The target is the regulatory protein RecX from Clostridia, possibly a single domain of it: MYDNIEEFDKLKTKILKYIMYKKRTEKEVIQKFSSSVDQNLLEDVIEHLKEIGYINDESYIERAVNEFMAINTLSIREMKNKLYAKGISSDIIDWYFEKNEDEIVEYELRCAKKIILKKQPQMEREEIEQFLYRKGYSLEITKEAFEEV

The starting antibody Fv, numbered sequentially along each chain, is: VH: DVQLQESGPSLVKPSQTLSLTCSVTGDSVSRRFWSWIRKFPGNRLEYMGYVSYSGSTNYNPSLKSRISITRDTSKNQYYLDLNSVTTEDTATYYCANLPRPYWGQGTLVTVSA VL: DIVLTQSPATLSVTPGNSVSLSCRASQSISKDLHWYQQKSHESPRLLIKFATTLLSGIPSRFSGSGSGTDFTLSINSVETEDFGMYFCQQDYNFKFTFGGGTKLEIK

All structures and binding effects described here are computed predictions, not measurements.

Problem: Would the VL D91N variant be preferred over the starting sequence for engaging the target?

Solution: No, the starting sequence is predicted to bind better and remains the parent. VL Asp91, in CDR-L3, lies against target Trp95 and Lys99, holding the lysine through a salt bridge and a backbone hydrogen bond. Asparagine is similar in size but neutral, and keeps only the Trp95 contact. Losing hold of Lys99 is the likely cost.

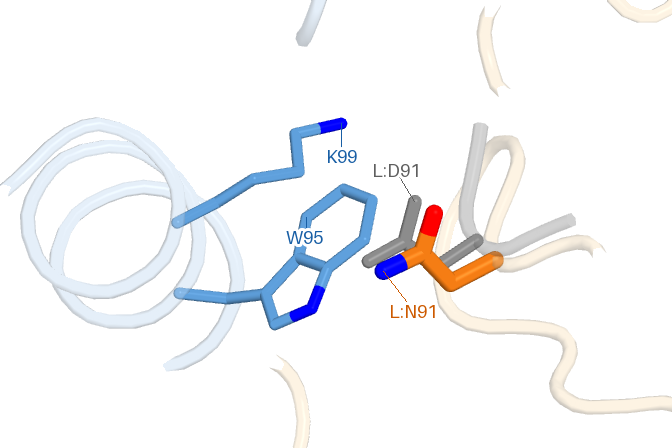
VL D91N beside target Trp95 and Lys99, with the old side chain gray, the new one orange and target residues blue. Only one of the repeated predictions is pictured each time, with dashes for its possible hydrogen bonds; only those that persist from model to model count as bonds in the text.

Problem: Is the VH L98Y/VL D91S variant worth pursuing for binding?

Solution: No, it is expected to bind far worse, and it has no reliable bound structure. VL Ser91 lacks the charge that pairs with target Lys99. VH Leu98, in CDR-H3, only grazes target Trp95, and a larger tyrosine might crowd it. This step cannot separate the two effects.

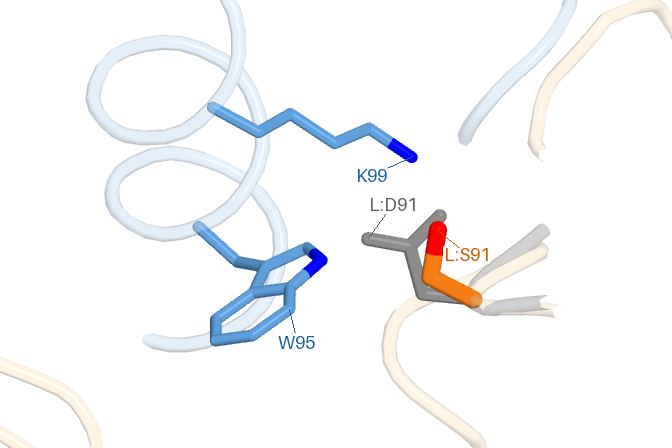
VL D91S, overlaid on the parent's pose, with target Trp95 and Lys99.

Problem: With VH Y53I, does the binder become less sticky toward the target?

Solution: No, it is predicted to be about equally sticky, and the parent sequence stays. VH Tyr53, in CDR-H2, rests against target Asp94 and hydrogen bonds to it. Isoleucine keeps the packing without the bond, which suggests that the bond adds little.

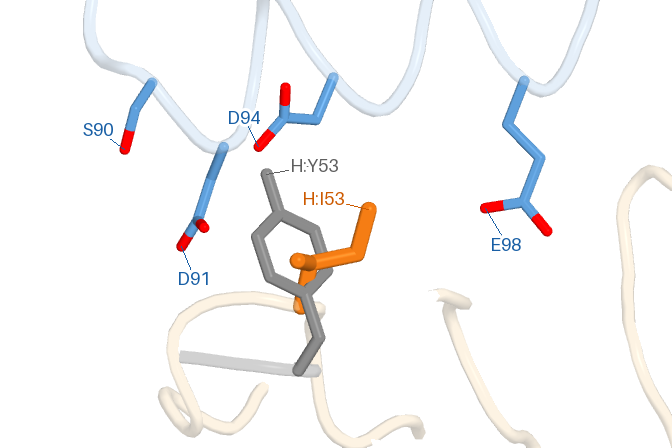
VH Y53I among target Ser90, Asp91, Asp94 and Glu98.

Problem: After VL D91R, how well does this binder bind?

Solution: Far less well than before, according to the prediction. No dependable pose emerges, but the mutation puts a long, positive side chain where aspartate pairs with target Lys99. Repulsion and crowding could explain why it fares worse than neutral asparagine.

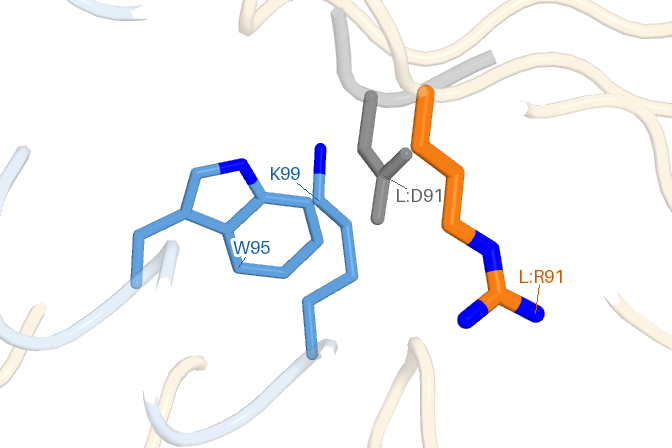
VL D91R with target Trp95 and Lys99.

Problem: What does VL N93S do to affinity for the target?

Solution: It lowers the predicted affinity. VL Asn93, in CDR-L3, shares a backbone hydrogen bond with target Glu58, which the shorter serine hardly reaches. A new hydrogen bond from VL Ser30 to target Glu62 apparently does not make up the difference.

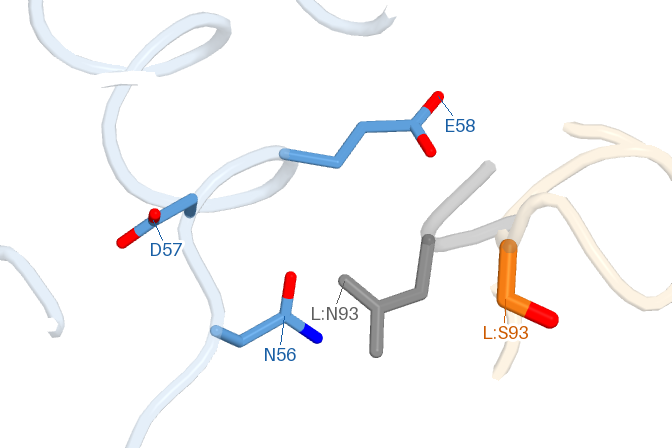
VL N93S near target Asn56, Asp57 and Glu58.

Problem: How does VL D32Y/F96M look for binding?

Solution: Promising: modelled binding improves, and this variant becomes the parent sequence. VL Asp32, in CDR-L1, forms a salt bridge with target Lys99 but sits near the like charge of target Glu58. Tyrosine removes that repulsion, lies against target Glu62, Lys99 and Asn100, and hydrogen bonds to Asn100. In CDR-L3, VL Met96 touches target Trp95, as the phenylalanine does.

Nearby, VL Ser30 gains a hydrogen bond to target Glu62, VL Lys31 a salt bridge to target Glu103, and VL Asp91 a backbone hydrogen bond to target Trp95. Target Lys99 loses its packing with VL Phe50 and its salt bridge with VL Asp91. The tyrosine changes more contacts, but neither mutation is tested alone, so the credit belongs to the pair.

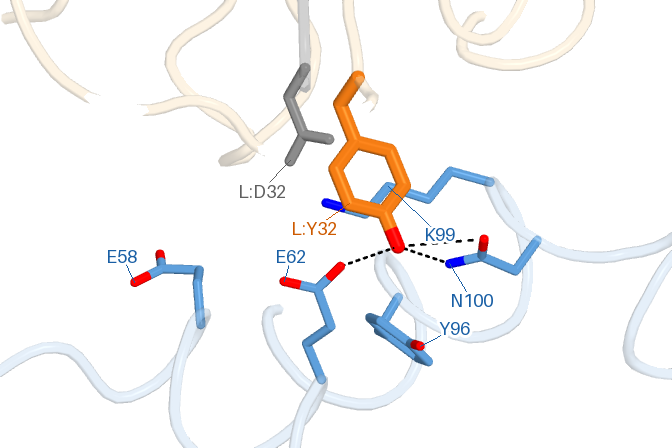
VL D32Y with target Glu58, Glu62, Tyr96, Lys99 and Asn100.

Problem: Would the VH P99A variant be preferred over the parent sequence for engaging the target?

Solution: Yes, it is predicted to bind better, and it is carried forward. VH Pro99, in CDR-H3, contacts target Trp95, Glu98 and Lys99, and alanine gives up Lys99. In exchange, target Glu98 gains a backbone hydrogen bond with VH Phe33 and a hydrogen bond with VH Asn97, while VH Arg100 forms a salt bridge with target Glu101. Removing proline's rigid ring may let the loop settle against this acidic stretch.

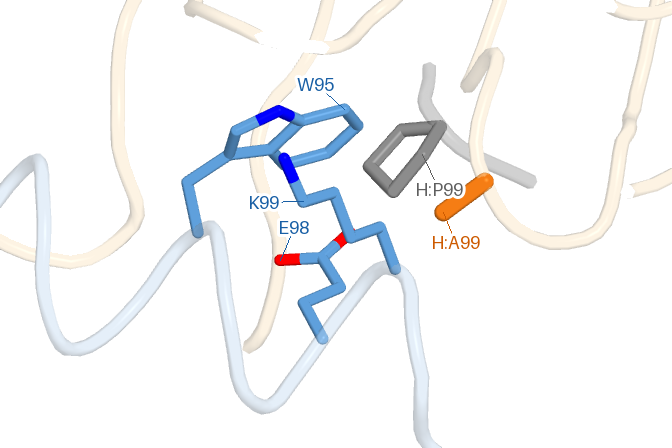
VH P99A beside target Trp95, Glu98 and Lys99.

Problem: Is the VH F33G variant worth pursuing for binding?

Solution: No, its computed binding is worse. VH Phe33, in CDR-H1, spreads across target Asp91, Asp94, Trp95 and Glu98. Glycine retains only the backbone hydrogen bond to Glu98. VH Tyr50 and Ser56 also lose their hydrogen bonds to target Asp91, and VH Arg32 leaves target Glu98. New contacts from VH Tyr50 to target Trp95 and from VH Ser52 to target Asp94 seem unable to replace the ring.

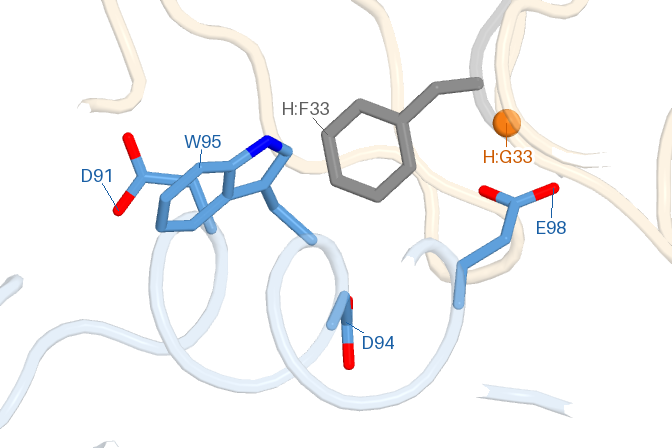
VH F33G with target Asp91, Asp94, Trp95 and Glu98.

Problem: With VH Y53N, does the binder become less sticky toward the target?

Solution: No, it is expected to be about as sticky, and the parent sequence keeps its tyrosine. Asparagine preserves both the packing and the hydrogen bond with target Asp94. Together with the isoleucine step, this suggests that the position does not need an aromatic ring.

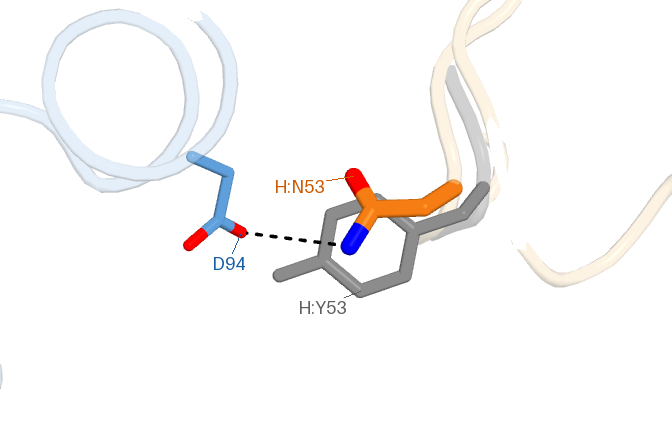
VH Y53N next to target Asp94.

Problem: After VL Y32E/K49L, how well does this binder bind?

Solution: It is predicted to bind far less well, and it cannot be placed reliably on the target. Glutamate removes the ring that meets target Lys99 and Asn100 and returns a negative charge to an acidic neighborhood. Framework residue VL Lys49 has no lasting contact in this parent, but leucine removes a positive charge that pairs with target Asp102 in the starting design. Either mutation could contribute.

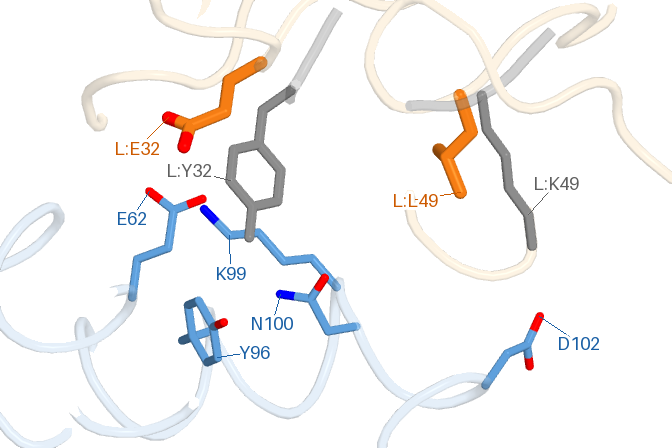
VL Y32E/K49L, overlaid on the parent's pose, with target Glu62, Tyr96, Lys99, Asn100 and Asp102.

Problem: What does VL F50Y do to affinity for the target?

Solution: It lowers the computed affinity. VL Phe50, in CDR-L2, only brushes target Lys99 and Asn100, whereas tyrosine adds a hydrogen bond to the backbone of Lys99. The contacts do not explain the decline.

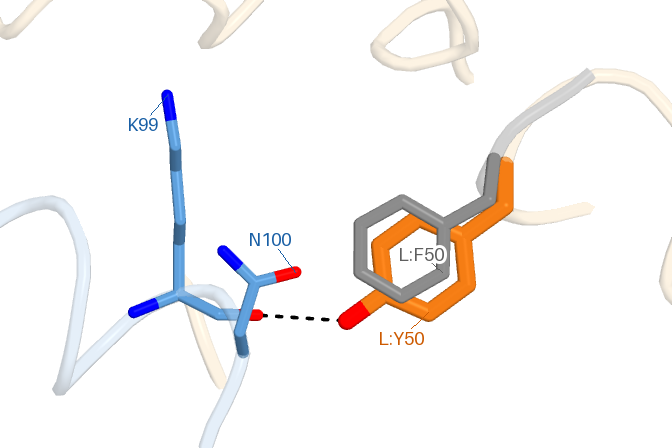
VL F50Y beside target Lys99 and Asn100.

Problem: How does VH S56L/VL K49L look for binding?

Solution: Poor: predicted binding deteriorates sharply, with no trustworthy pose. VH Ser56, in CDR-H2, hydrogen bonds to target Asp91, which leucine's bulkier, nonpolar side chain cannot do. VL K49L again accompanies a large drop, but with a second mutation present its share is unknown.

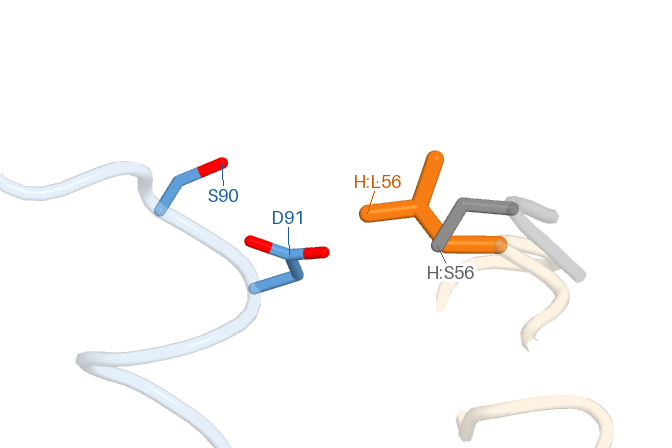
VH S56L near target Ser90 and Asp91.

Problem: Would the VL Y32I/F94Y variant be preferred over the parent sequence for engaging the target?

Solution: No, the parent is predicted to bind far better, and the variant's placement is uncertain. Isoleucine cannot reproduce the hydrogen bond from VL Tyr32 to target Asn100. VL Phe94, in CDR-L3, nestles against target Asp91, Ile92 and Trp95, where an added hydroxyl may fit poorly. The loss could come from either mutation or both.

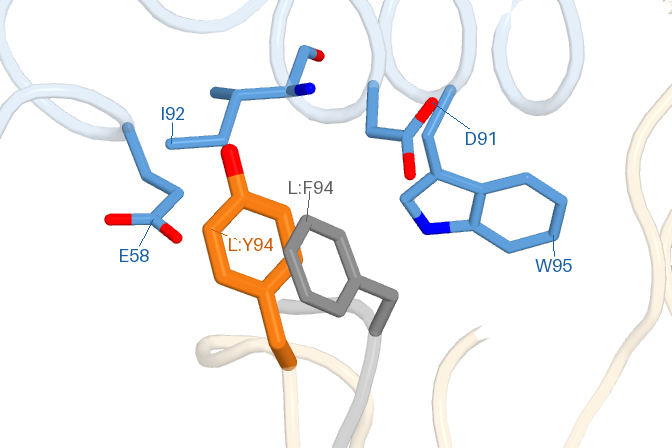
VL F94Y, overlaid on the parent's pose, with target Glu58, Asp91, Ile92 and Trp95.

Problem: Is the VL F94V variant worth pursuing for binding?

Solution: Yes, it is expected to bind better and becomes the parent sequence. Valine stays against target Asp91 and Trp95 but no longer reaches Ile92. A compact nonpolar side chain may fit more comfortably, although the contacts alone do not account for the gain.

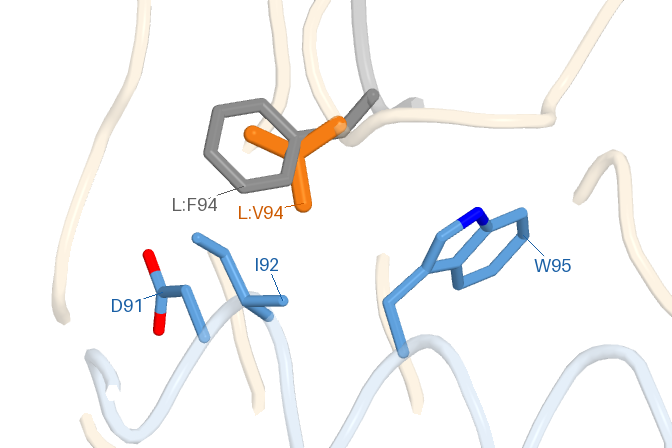
VL F94V with target Asp91, Ile92 and Trp95.

Problem: With VH R100A, does the binder become less sticky toward the target?

Solution: Yes, it is predicted to be far less sticky. VH Arg100, in CDR-H3, forms salt bridges with target Glu101 and Asp102, while alanine makes no persistent contact. The binder shifts, VL Tyr32 loses its hold on target Asn100, and VL Tyr92 loses its hydrogen bond to target Asn56. The arginine appears to anchor the orientation of the whole Fv, and it is retained.

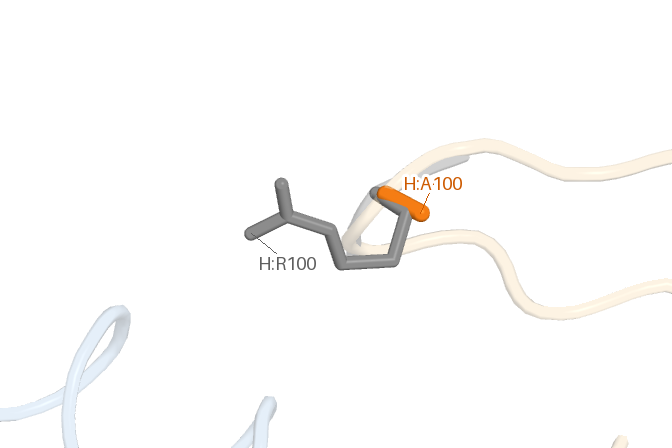
VH R100A, with the parent binder overlaid on the variant's pose.

The best design overall carries VH P99A and VL D32Y/F94V/F96M, and is predicted to bind far better than the start: VH: DVQLQESGPSLVKPSQTLSLTCSVTGDSVSRRFWSWIRKFPGNRLEYMGYVSYSGSTNYNPSLKSRISITRDTSKNQYYLDLNSVTTEDTATYYCANLARPYWGQGTLVTVSA VL: DIVLTQSPATLSVTPGNSVSLSCRASQSISKYLHWYQQKSHESPRLLIKFATTLLSGIPSRFSGSGSGTDFTLSINSVETEDFGMYFCQQDYNVKMTFGGGTKLEIK

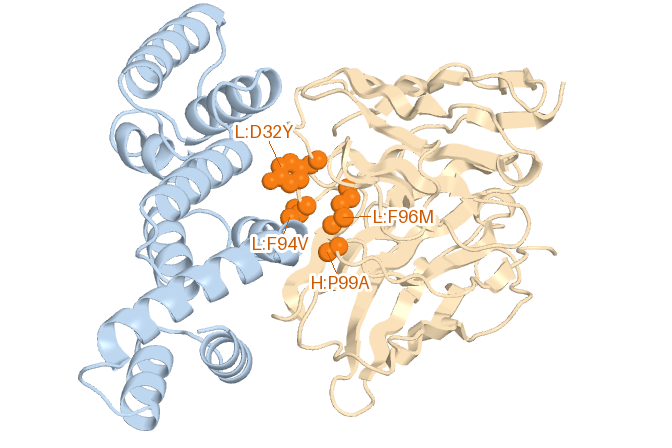
The final complex, with the target pale blue, the binder pale orange and side chains that differ from the start as orange spheres.

The predictions favor a binder that surrounds Trp95 on this largely helical, acidic target surface with nonpolar side chains. That means an aromatic ring at VH Phe33, smaller residues at VH Ala99 and VL Val94, and VL Met96 alongside. Near target Lys99 and Asn100, they favor the acidic VL Asp91 and the hydrogen-bonding ring of VL Tyr32, although the tyrosine's gain is seen only together with VL Met96.

Around this core, the target's acidic residues call for positive or polar partners. VH Arg100, facing target Glu101 and Asp102, has the clearest support, and VH Arg32, VL Lys31 and VL Lys49 also form salt bridges in the final model. VL Asn93 suits target Glu58, and VH Ser56 hydrogen bonds to target Asp91. VH position 53 tolerates tyrosine, isoleucine or asparagine.

The predictions argue against stripping the side chains from VH Phe33 or Arg100, replacing VL Asp91 (especially with arginine), shortening VL Asn93 to serine, or adding a hydroxyl to VL Phe50. Glutamate or isoleucine at VL 32, tyrosine at VL 94 or VH 98, and leucine at VL 49 or VH 56 also deserve caution, though the evidence against them comes only from paired mutations.